# Side-chain swaps in a minibinder against a Bacillota transferase

The starting design is a helical minibinder of 89 residues, modelled against a transferase from Bacillota, or possibly one domain of it. Every structure and every verdict on binding here comes from computation, not from experiment.

Target sequence: MLAVKKAALFIGTIKRNSGEVEMKYIRKILLSGTLFFNKWFFIFLNFRNSTRISRSVKMKNINNIELGEKSRIRDRVYLYSYRDGKIILGKNVTIEDYVILEALNKSIEIGDNSTVNQFSIFRSWGDIKIGNGVRIGPHVQIMAMNHIFTNSDKYIYQQGIEGSGIEIGNNVWIGGNVTILDGVKIGDNCVIGAGSIVVKNIEENSLAVGNPAKIIKKLNFYI

Starting design: MTEEERRAKAAALIELLKEAGEMKRYYTENGDDGGPMTFEEQVEFAAMMVQMVLNVLLPDVTRDDAKDIVLENAPGFSPEAVAAIRARR

This is the structural model for those sequences.
């Protein structure tokens, strides 16, 4: 009661400087003292940057999640950060319904103007780095992790997990229901045909299809 | 704090409260699959706005203090709902 009354009186006695708002004070108010690291404060910070987050989105370790301006996080997306892993989305990124991003140990980074379509799952024990202008189809699995199985004296679950990471360049189209395995680098200007299993690097300007994916055509992008 | 600084902070606060109101309207009117804001979401949203006000006037006030202020002073809150929210702290 008393704190609210004091706040109301303070606001009522201070006239707004019409048309002029200093950004440093906006930052001070939002970041001063103990921060609210909850869902609503995170949604508000991003709303101010024209980024829209569905209320049905689930997030874990919000302090390790960064979204660029003009982005859209659709319904029932899971943004889960574990350990020191971060989820970093660029500007104008769209994450469609039911996508799961799990930064398990290392980070997931998605560049500007990229879209991840429905039901795709990314898991980053090693880093996942995706460039700009990338189109990820639905039901895509990007698995930057492996169980270790080299010790024949132990069950596999007892040997731990590793990941060297996955890189996808700029201007790439990943078709629906594609699986990309740990250690793969896909160069700029590639198209990966739907249903493919990518187990080896794909050089830039390539169309690759199949299980395992193989280059069937070179492309001629001039960007 | 100078009078000029105080006025600048108040202007920034008013702008943030206006933006929070726009956000509330967005989530009330738009087709997110979440439906209407739940009671807990309304309390958390109100506490965010109260905390921003208190950052100007009483910088030592915590988020839990702001939630208590909301719960104690908003009409329509049942004692049972208040007790349930406080138990989750």
């Amino acid at each position: 009661m008393l704190a609210v009354k004091k706040a109301a009186l303070f606001i009522g006695t201070i006239k707004r400087n019409s048309g002029e708002v200093e950004m440093k004070y906006i930052r001070k108010i939002l970041l001063s003292g103990t921060l609210f690291f909850n869902k609503w404060f995170f949604i508000f910070l991003n709303f101010r940057n024209s980024t829209r987050i569905s209320r049905s989105v689930k997030m874990k370790n919000i302090n390790n999640i960064e979204l660029g301006e003009k982005s859209r996080i659709r319904d029932r997306v899971y943004l889960y950060s574990y350990r020191d892993g971060k989820i970093i989305l660029g500007k104008n990124v769209t994450i469609e319904d039911y996508v799961i991003l799990e930064a398990l140990n290392k980070s997931i980074e998605i560049g500007d103007n990229s879209t991840v379509n429905q039901f795709s799952i990314f898991r980053s024990w090693g880093d996942i780095k995706i460039g700009n202008g990338v189109r990820i189809g639905p039901h895509v699995q990007i698995m930057a992790m492996n169980h270790i199985f080299t010790n024949s004296d132990k069950y596999i679950y007892q040997q731990g997990i590793e990941g060297s990471g996955i890189e996808i360049g700029n201007n790439v189209w990943i078709g629906g229901n594609v699986t990309i395995l740990d250690g793969v680098k896909i160069g700029d200007n590639c198209v990966i045909g739907a249903g493919s299993i990518v187990v080896k690097n794909i050089e830039e300007n390539s169309l690759a299809v199949g299980n395992p994916a193989k280059i069937i055509k070179k492309l001629n992008f001039y960007i | 704090m100078t009078e000029e600084e105080r006025r600048a902070k108040a202007a920034a606060l008013i702008e943030l409260l206006k933006e929070a109101g726009e956000m509330k309207r967005y989530y009330t009117e738009n087709g997110d699959d979440g439906g209407p804001m739940t009671f807990e979401e309304q309390v958390e949203f109100a506490a965010m706005m109260v905390q921003m006000v208190l950052n100007v006037l009483l910088p030592d006030v915590t988020r839990d203090d702001a939630k208590d202020i909301v719960l104690e002073n908003a009409p329509g809150f049942s004692p049972e709902a208040v007790a349930a929210i406080r138990a989750r702290r």

The binder lays its first two helices across a hydrophobic surface. Its L16, M23, F45, M48 and M52 cover a patch around target W40, F41, I43, F44 and F47. At the edges, binder E19 and E41 form salt bridges with target R48 and R55, respectively. The loop between these helices reaches a polar region around target S54 and D75. Each design below is made from, and compared with, the best so far, called the working design.

## G34Y

Binder G34, in that loop, only grazes target R55. With tyrosine there, the modelled interaction gets much weaker, and the binder can no longer be placed reliably. The loop may need a backbone shape that glycine adopts easily, or may lack room for a ring. The swap is dropped.

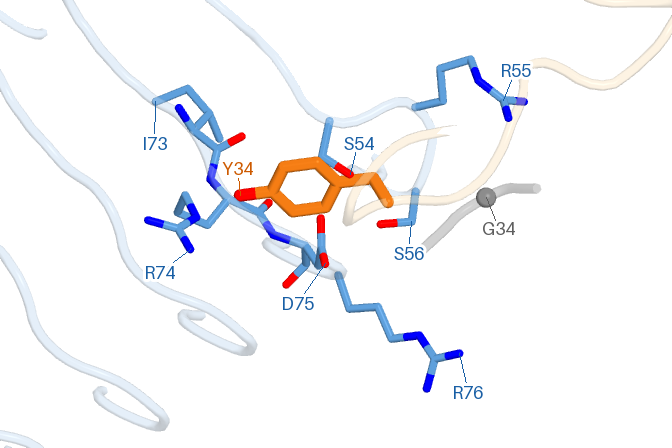
G34Y is overlaid on the earlier pose near target R55 and D75, with the old residue gray, the new one orange and target residues blue. Only one of the repeated predictions is pictured each time, with dashes for its possible hydrogen bonds; the description keeps to bonds found in a majority of the models.

## K9A + M48F + I69L

Binder K9 rests against target Y25, binder M48 meets target F41 and F44, and binder I69 has no lasting contact. Swapping all three greatly weakens the modelled interaction, so the starting design stays. No dependable pose emerges. A rigid phenylalanine might fit the aromatic patch less readily than flexible methionine, but the swaps cannot be judged separately.

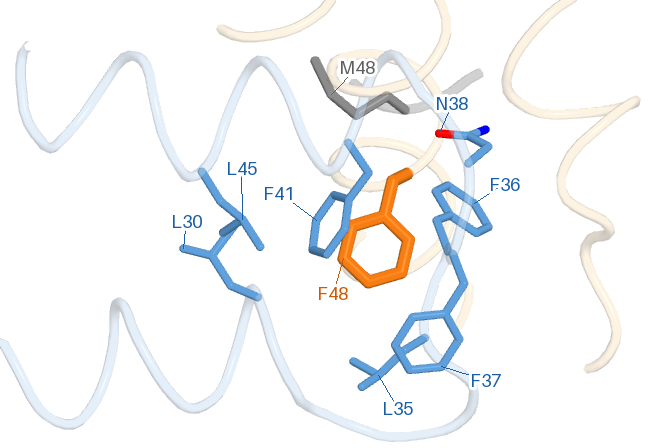
M48F is overlaid on the earlier pose beside target L35, F36, N38 and F41.

## L58G

Binder L58 lies in the loop after helix 2, without a steady target partner. Glycine makes the modelled interaction much stronger, and this becomes the working design.

G58 has no steady partner either, but the binder shifts. Its M52 gains target F41, while its A8 and A12 leave target Y25 and its L16 leaves target I26. A more flexible loop may let the helices settle differently, although the contacts alone do not explain so large a gain.

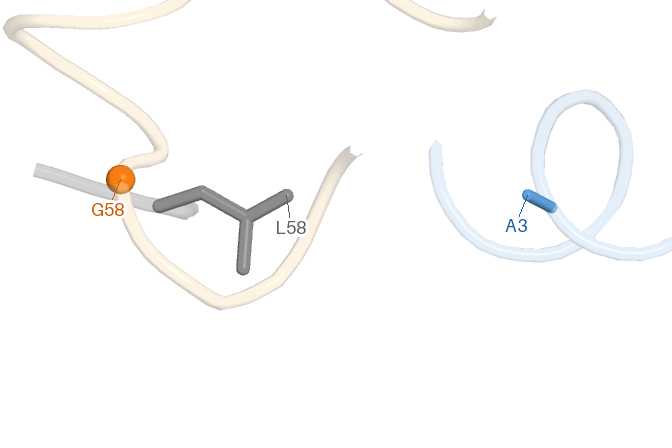
L58G is shown with target A3.

## M37R

Binder M37, just before helix 2, leans on target W40. The modelled interaction is far weaker with arginine, which is not kept. R37 sits near the equally positive target R55, and repulsion is a likely cause. In the shifted pose, binder P36 and E44 reach target W40, but binder M23 loses that ring, and binder Y27 loses target I43 and its hydrogen bond to the target I53 backbone.

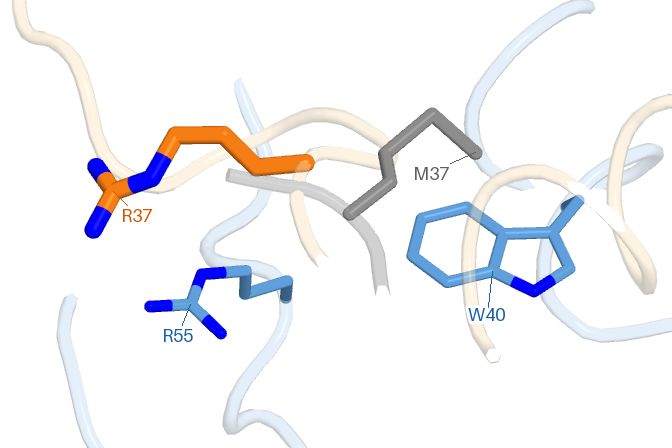
M37R appears beside target W40 and R55.

## M23I

From helix 1, binder M23 spans target W40, I43, F44 and F47. Isoleucine weakens the modelled interaction, so the working design is unchanged. I23 reaches only target F44 and F47, probably because it is shorter and branches right beside the backbone.

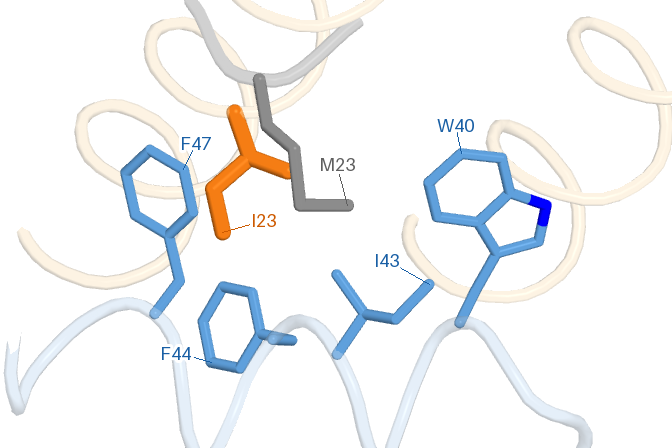
M23I faces target W40, I43, F44 and F47.

## L16F

Binder L16, also on helix 1, now touches target F44 and R48. When it becomes phenylalanine, the modelled interaction gets weaker, and leucine stays. The ring meets target L30 instead, and as the pose moves, binder Q51 loses target L35 and binder M52 loses target F44. The extra bulk seems to disturb the seating of the neighboring helix.

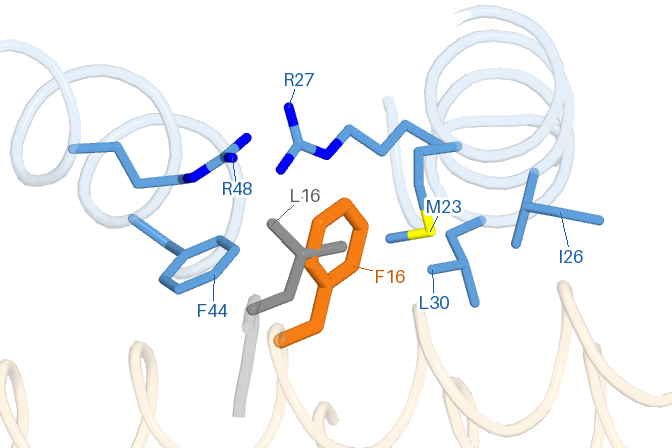
L16F is shown among target I26, L30, F44 and R48.

## M23A + M48N + N55D

Binder M23 covers the aromatic patch, binder M48 touches target W40 and F41, and binder N55 brushes target I29, L30, S32 and L35. The result is a much weaker modelled interaction, with no trustworthy placement, and the design is set aside. Replacing both methionines with small or polar residues probably strips away hydrophobic cover, though the new charge may contribute.

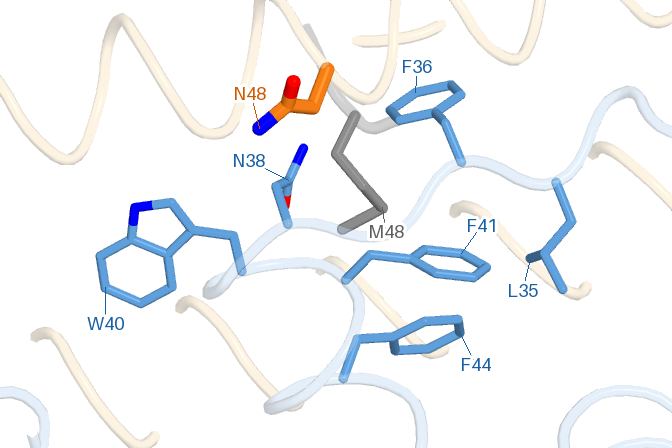
M48N is shown with target N38, W40, F41 and F44.

## F39E + I69L + A84R

Binder F39 on helix 2 and A84 on helix 4 have no regular target contact, while binder I69 on helix 3 now touches target A7. Together these swaps strengthen the modelled interaction, and all three join the working design.

None of the new residues steadily touches the target. Elsewhere, binder E44 gains a hydrogen bond to target W40, and binder D32 approaches the like-charged target D75. The benefit appears indirect and cannot be assigned to any one swap.

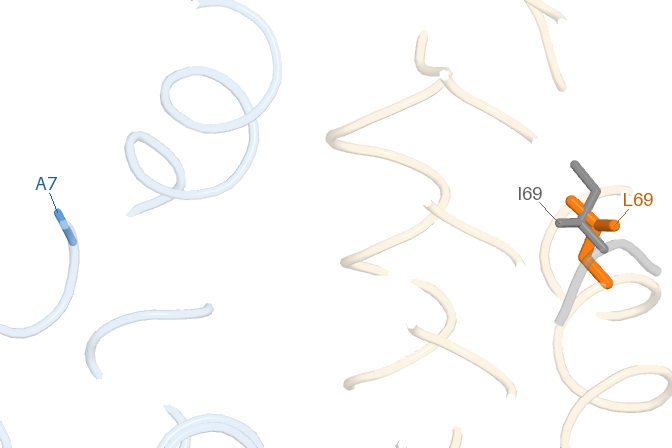
I69L is shown with target A7.

## D65E

Binder D65 sits on helix 3 with no persistent target contact. Lengthening it to glutamate leaves the modelled interaction about the same, and the swap is not adopted. E65 keeps the charge and also stays off the target, which likely explains the indifference.

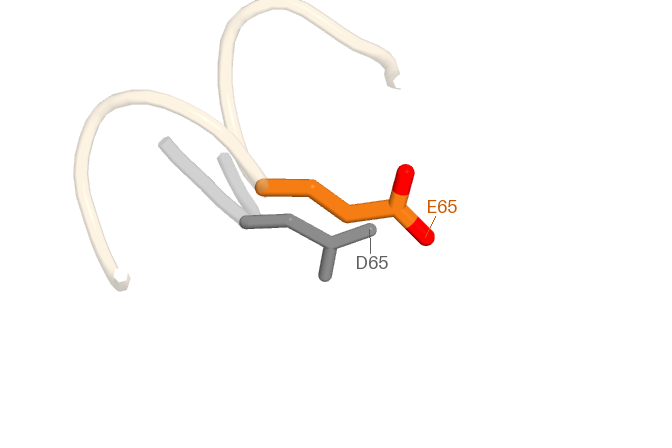
D65E is shown with no target residue near enough to draw.

## D33Y + E41W

Binder D33 hydrogen-bonds to target S56 and lies against the like-charged target D75. Binder E41 touches target W40 and forms the salt bridge with target R55. With both made aromatic, the modelled interaction weakens, and neither swap is kept.

Y33 contacts target R52, S54 and R74, and its backbone bonds to target R55. W41 still touches target W40 and R55, but cannot form a salt bridge. Binder Y27 and G34 gain contacts, while binder M23 and M37 lose target W40. The lost charge pair and hydrophobic cover may outweigh the additions around the loop.

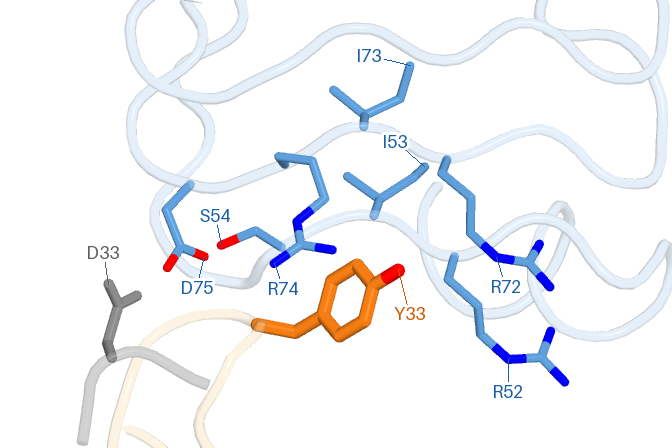
D33Y appears near target R52, S54 and R74, with the old binder overlaid on the new pose.

## L16R + D33E

Binder L16 now nestles against target F10 and F44, and binder D33 remains by target S56 and D75. This pair makes the modelled interaction far weaker and is discarded. The pose is too uncertain to read for contacts. Placing a charged arginine against two phenylalanines is a plausible cause, but the longer acid could matter too.

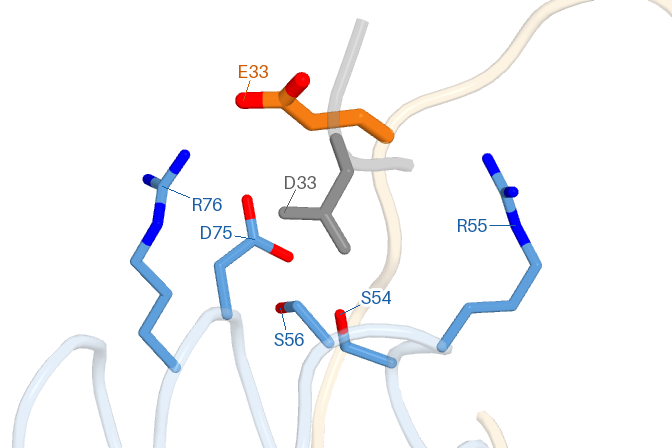
D33E is overlaid on the earlier pose near target S56, D75 and R76.

## D33A

Here binder D33 alone changes, giving up the carboxylate that sits by target S56 and D75. The modelled interaction is essentially unchanged, so aspartate remains. A33 touches target D75 and hydrogen-bonds to it through the binder backbone. Relief from repulsion may offset the lost bond to target S56.

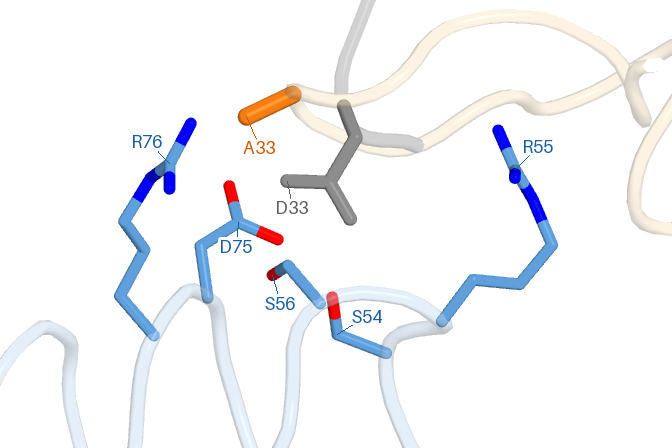
D33A is shown near target S54, S56 and D75.

## M23A + F45N + M48N

Binder M23 spans the aromatic patch, binder F45 meets target W40, and binder M48 touches target N38, W40 and F41. The modelled interaction weakens sharply, and the working design stands.

In a shifted pose, A23 keeps target F44 and F47, N45 meets target F44, and N48 hydrogen-bonds to target N38. None of the three now touches target W40, and binder L16 and E19 lose target F44. The new polar bond apparently cannot replace so much nonpolar packing.

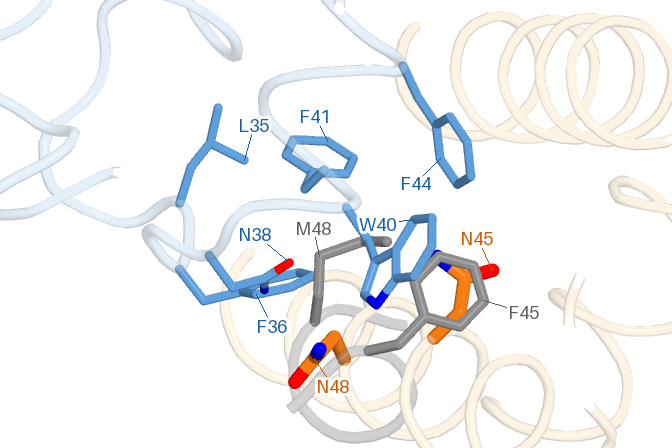
M48N and F45N are shown with target N38, W40, F41 and F44.

## K9I + M23Q + E41V

Binder K9 lies on target Y25, binder M23 on the aromatic patch, and binder E41 against target W40 and R55. A far weaker modelled interaction follows, without a credible pose, and these swaps are left behind. Glutamine brings a polar amide to a greasy site and valine cannot form the salt bridge. Either could hurt, as could the change at binder position 9.

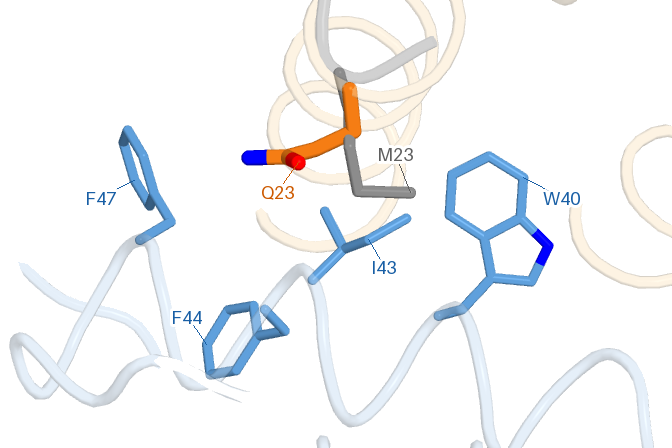
M23Q is drawn with target W40, I43, F44 and F47.

## M23L + M37L

Binder M23 touches target W40, I43, F44 and F47, while binder M37 touches target W40 and R55. With leucine at both positions, the modelled interaction gets stronger, and this becomes the working design.

L23 covers target I43, F44 and F47, and L37 holds target W40. Binder Y27 and D33 gain target S54, although Y27 loses target I43, and binder D32 moves away from target D75. Unlike the earlier isoleucine, L23 still reaches target I43, suggesting that shape matters as well as hydrophobicity. Neither leucine is tested alone, so the credit belongs to the pair.

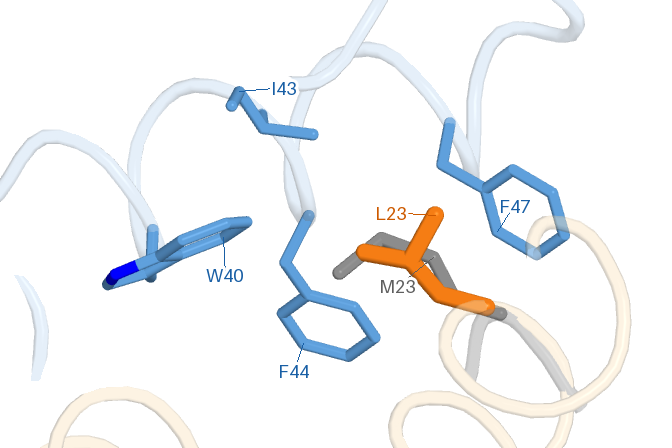
M23L faces target W40, I43, F44 and F47.

## L16R + L23A + D33E

Binder L16 touches target F10 and F44, and binder L23 covers target I43, F44 and F47. Binder D33, still near target D75, now makes backbone hydrogen bonds with target S54 and R55 and a salt bridge with target R72. These swaps leave the modelled interaction much weaker and are not carried forward. No reliable pose remains. The result echoes L16R + D33E, and alanine probably removes further hydrophobic cover.

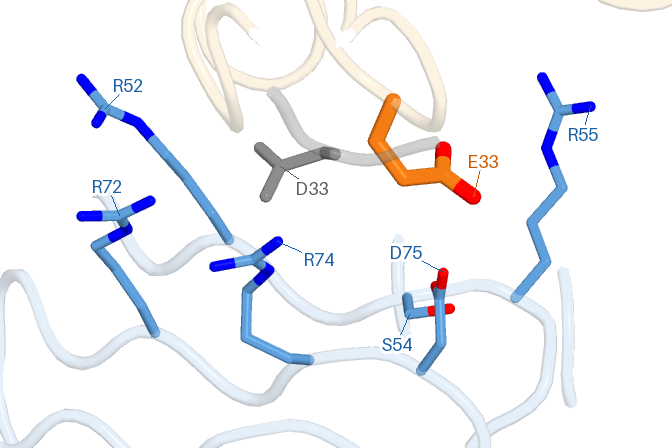
D33E is shown with target S54, R55, R72 and D75.

## The final design and what the target wants

The best design overall carries M23L + M37L + F39E + L58G + I69L + A84R. Its modelled interaction is much stronger than that of the starting design, and its interface is predicted with confidence.

Final design: MTEEERRAKAAALIELLKEAGELKRYYTENGDDGGPLTEEEQVEFAAMMVQMVLNVLGPDVTRDDAKDLVLENAPGFSPEAVARIRARR

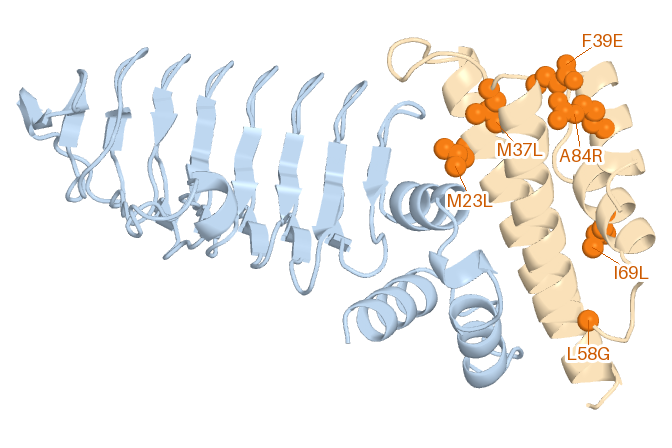
The final complex shows the target in pale blue and the binder in pale orange, with side chains that differ from the start as orange spheres.

The predictions favor well-fitted hydrophobic cover over target W40, F41, I43, F44 and F47, supplied by binder L16, L23, L37, F45, M48 and M52. At binder position 16, leucine fares better than phenylalanine. At position 23, methionine or leucine appears to fit better than isoleucine.

Around that core, the favored designs keep acidic binder E19 and E41 opposite target R48 and R55, with binder E44 hydrogen-bonded to target W40 and binder Y27 to the target I53 backbone. The binder loop grips target R55 largely through its backbone, tolerating alanine at position 33 but strongly preferring glycine to tyrosine at 34. Glycine is also favored at binder position 58, outside the direct interface.

The predictions argue against a positive charge at binder position 37, next to target R55. On the less direct evidence of combined swaps, they also argue against removing the acid at position 41 or putting small, polar or charged residues into the hydrophobic core of the interface.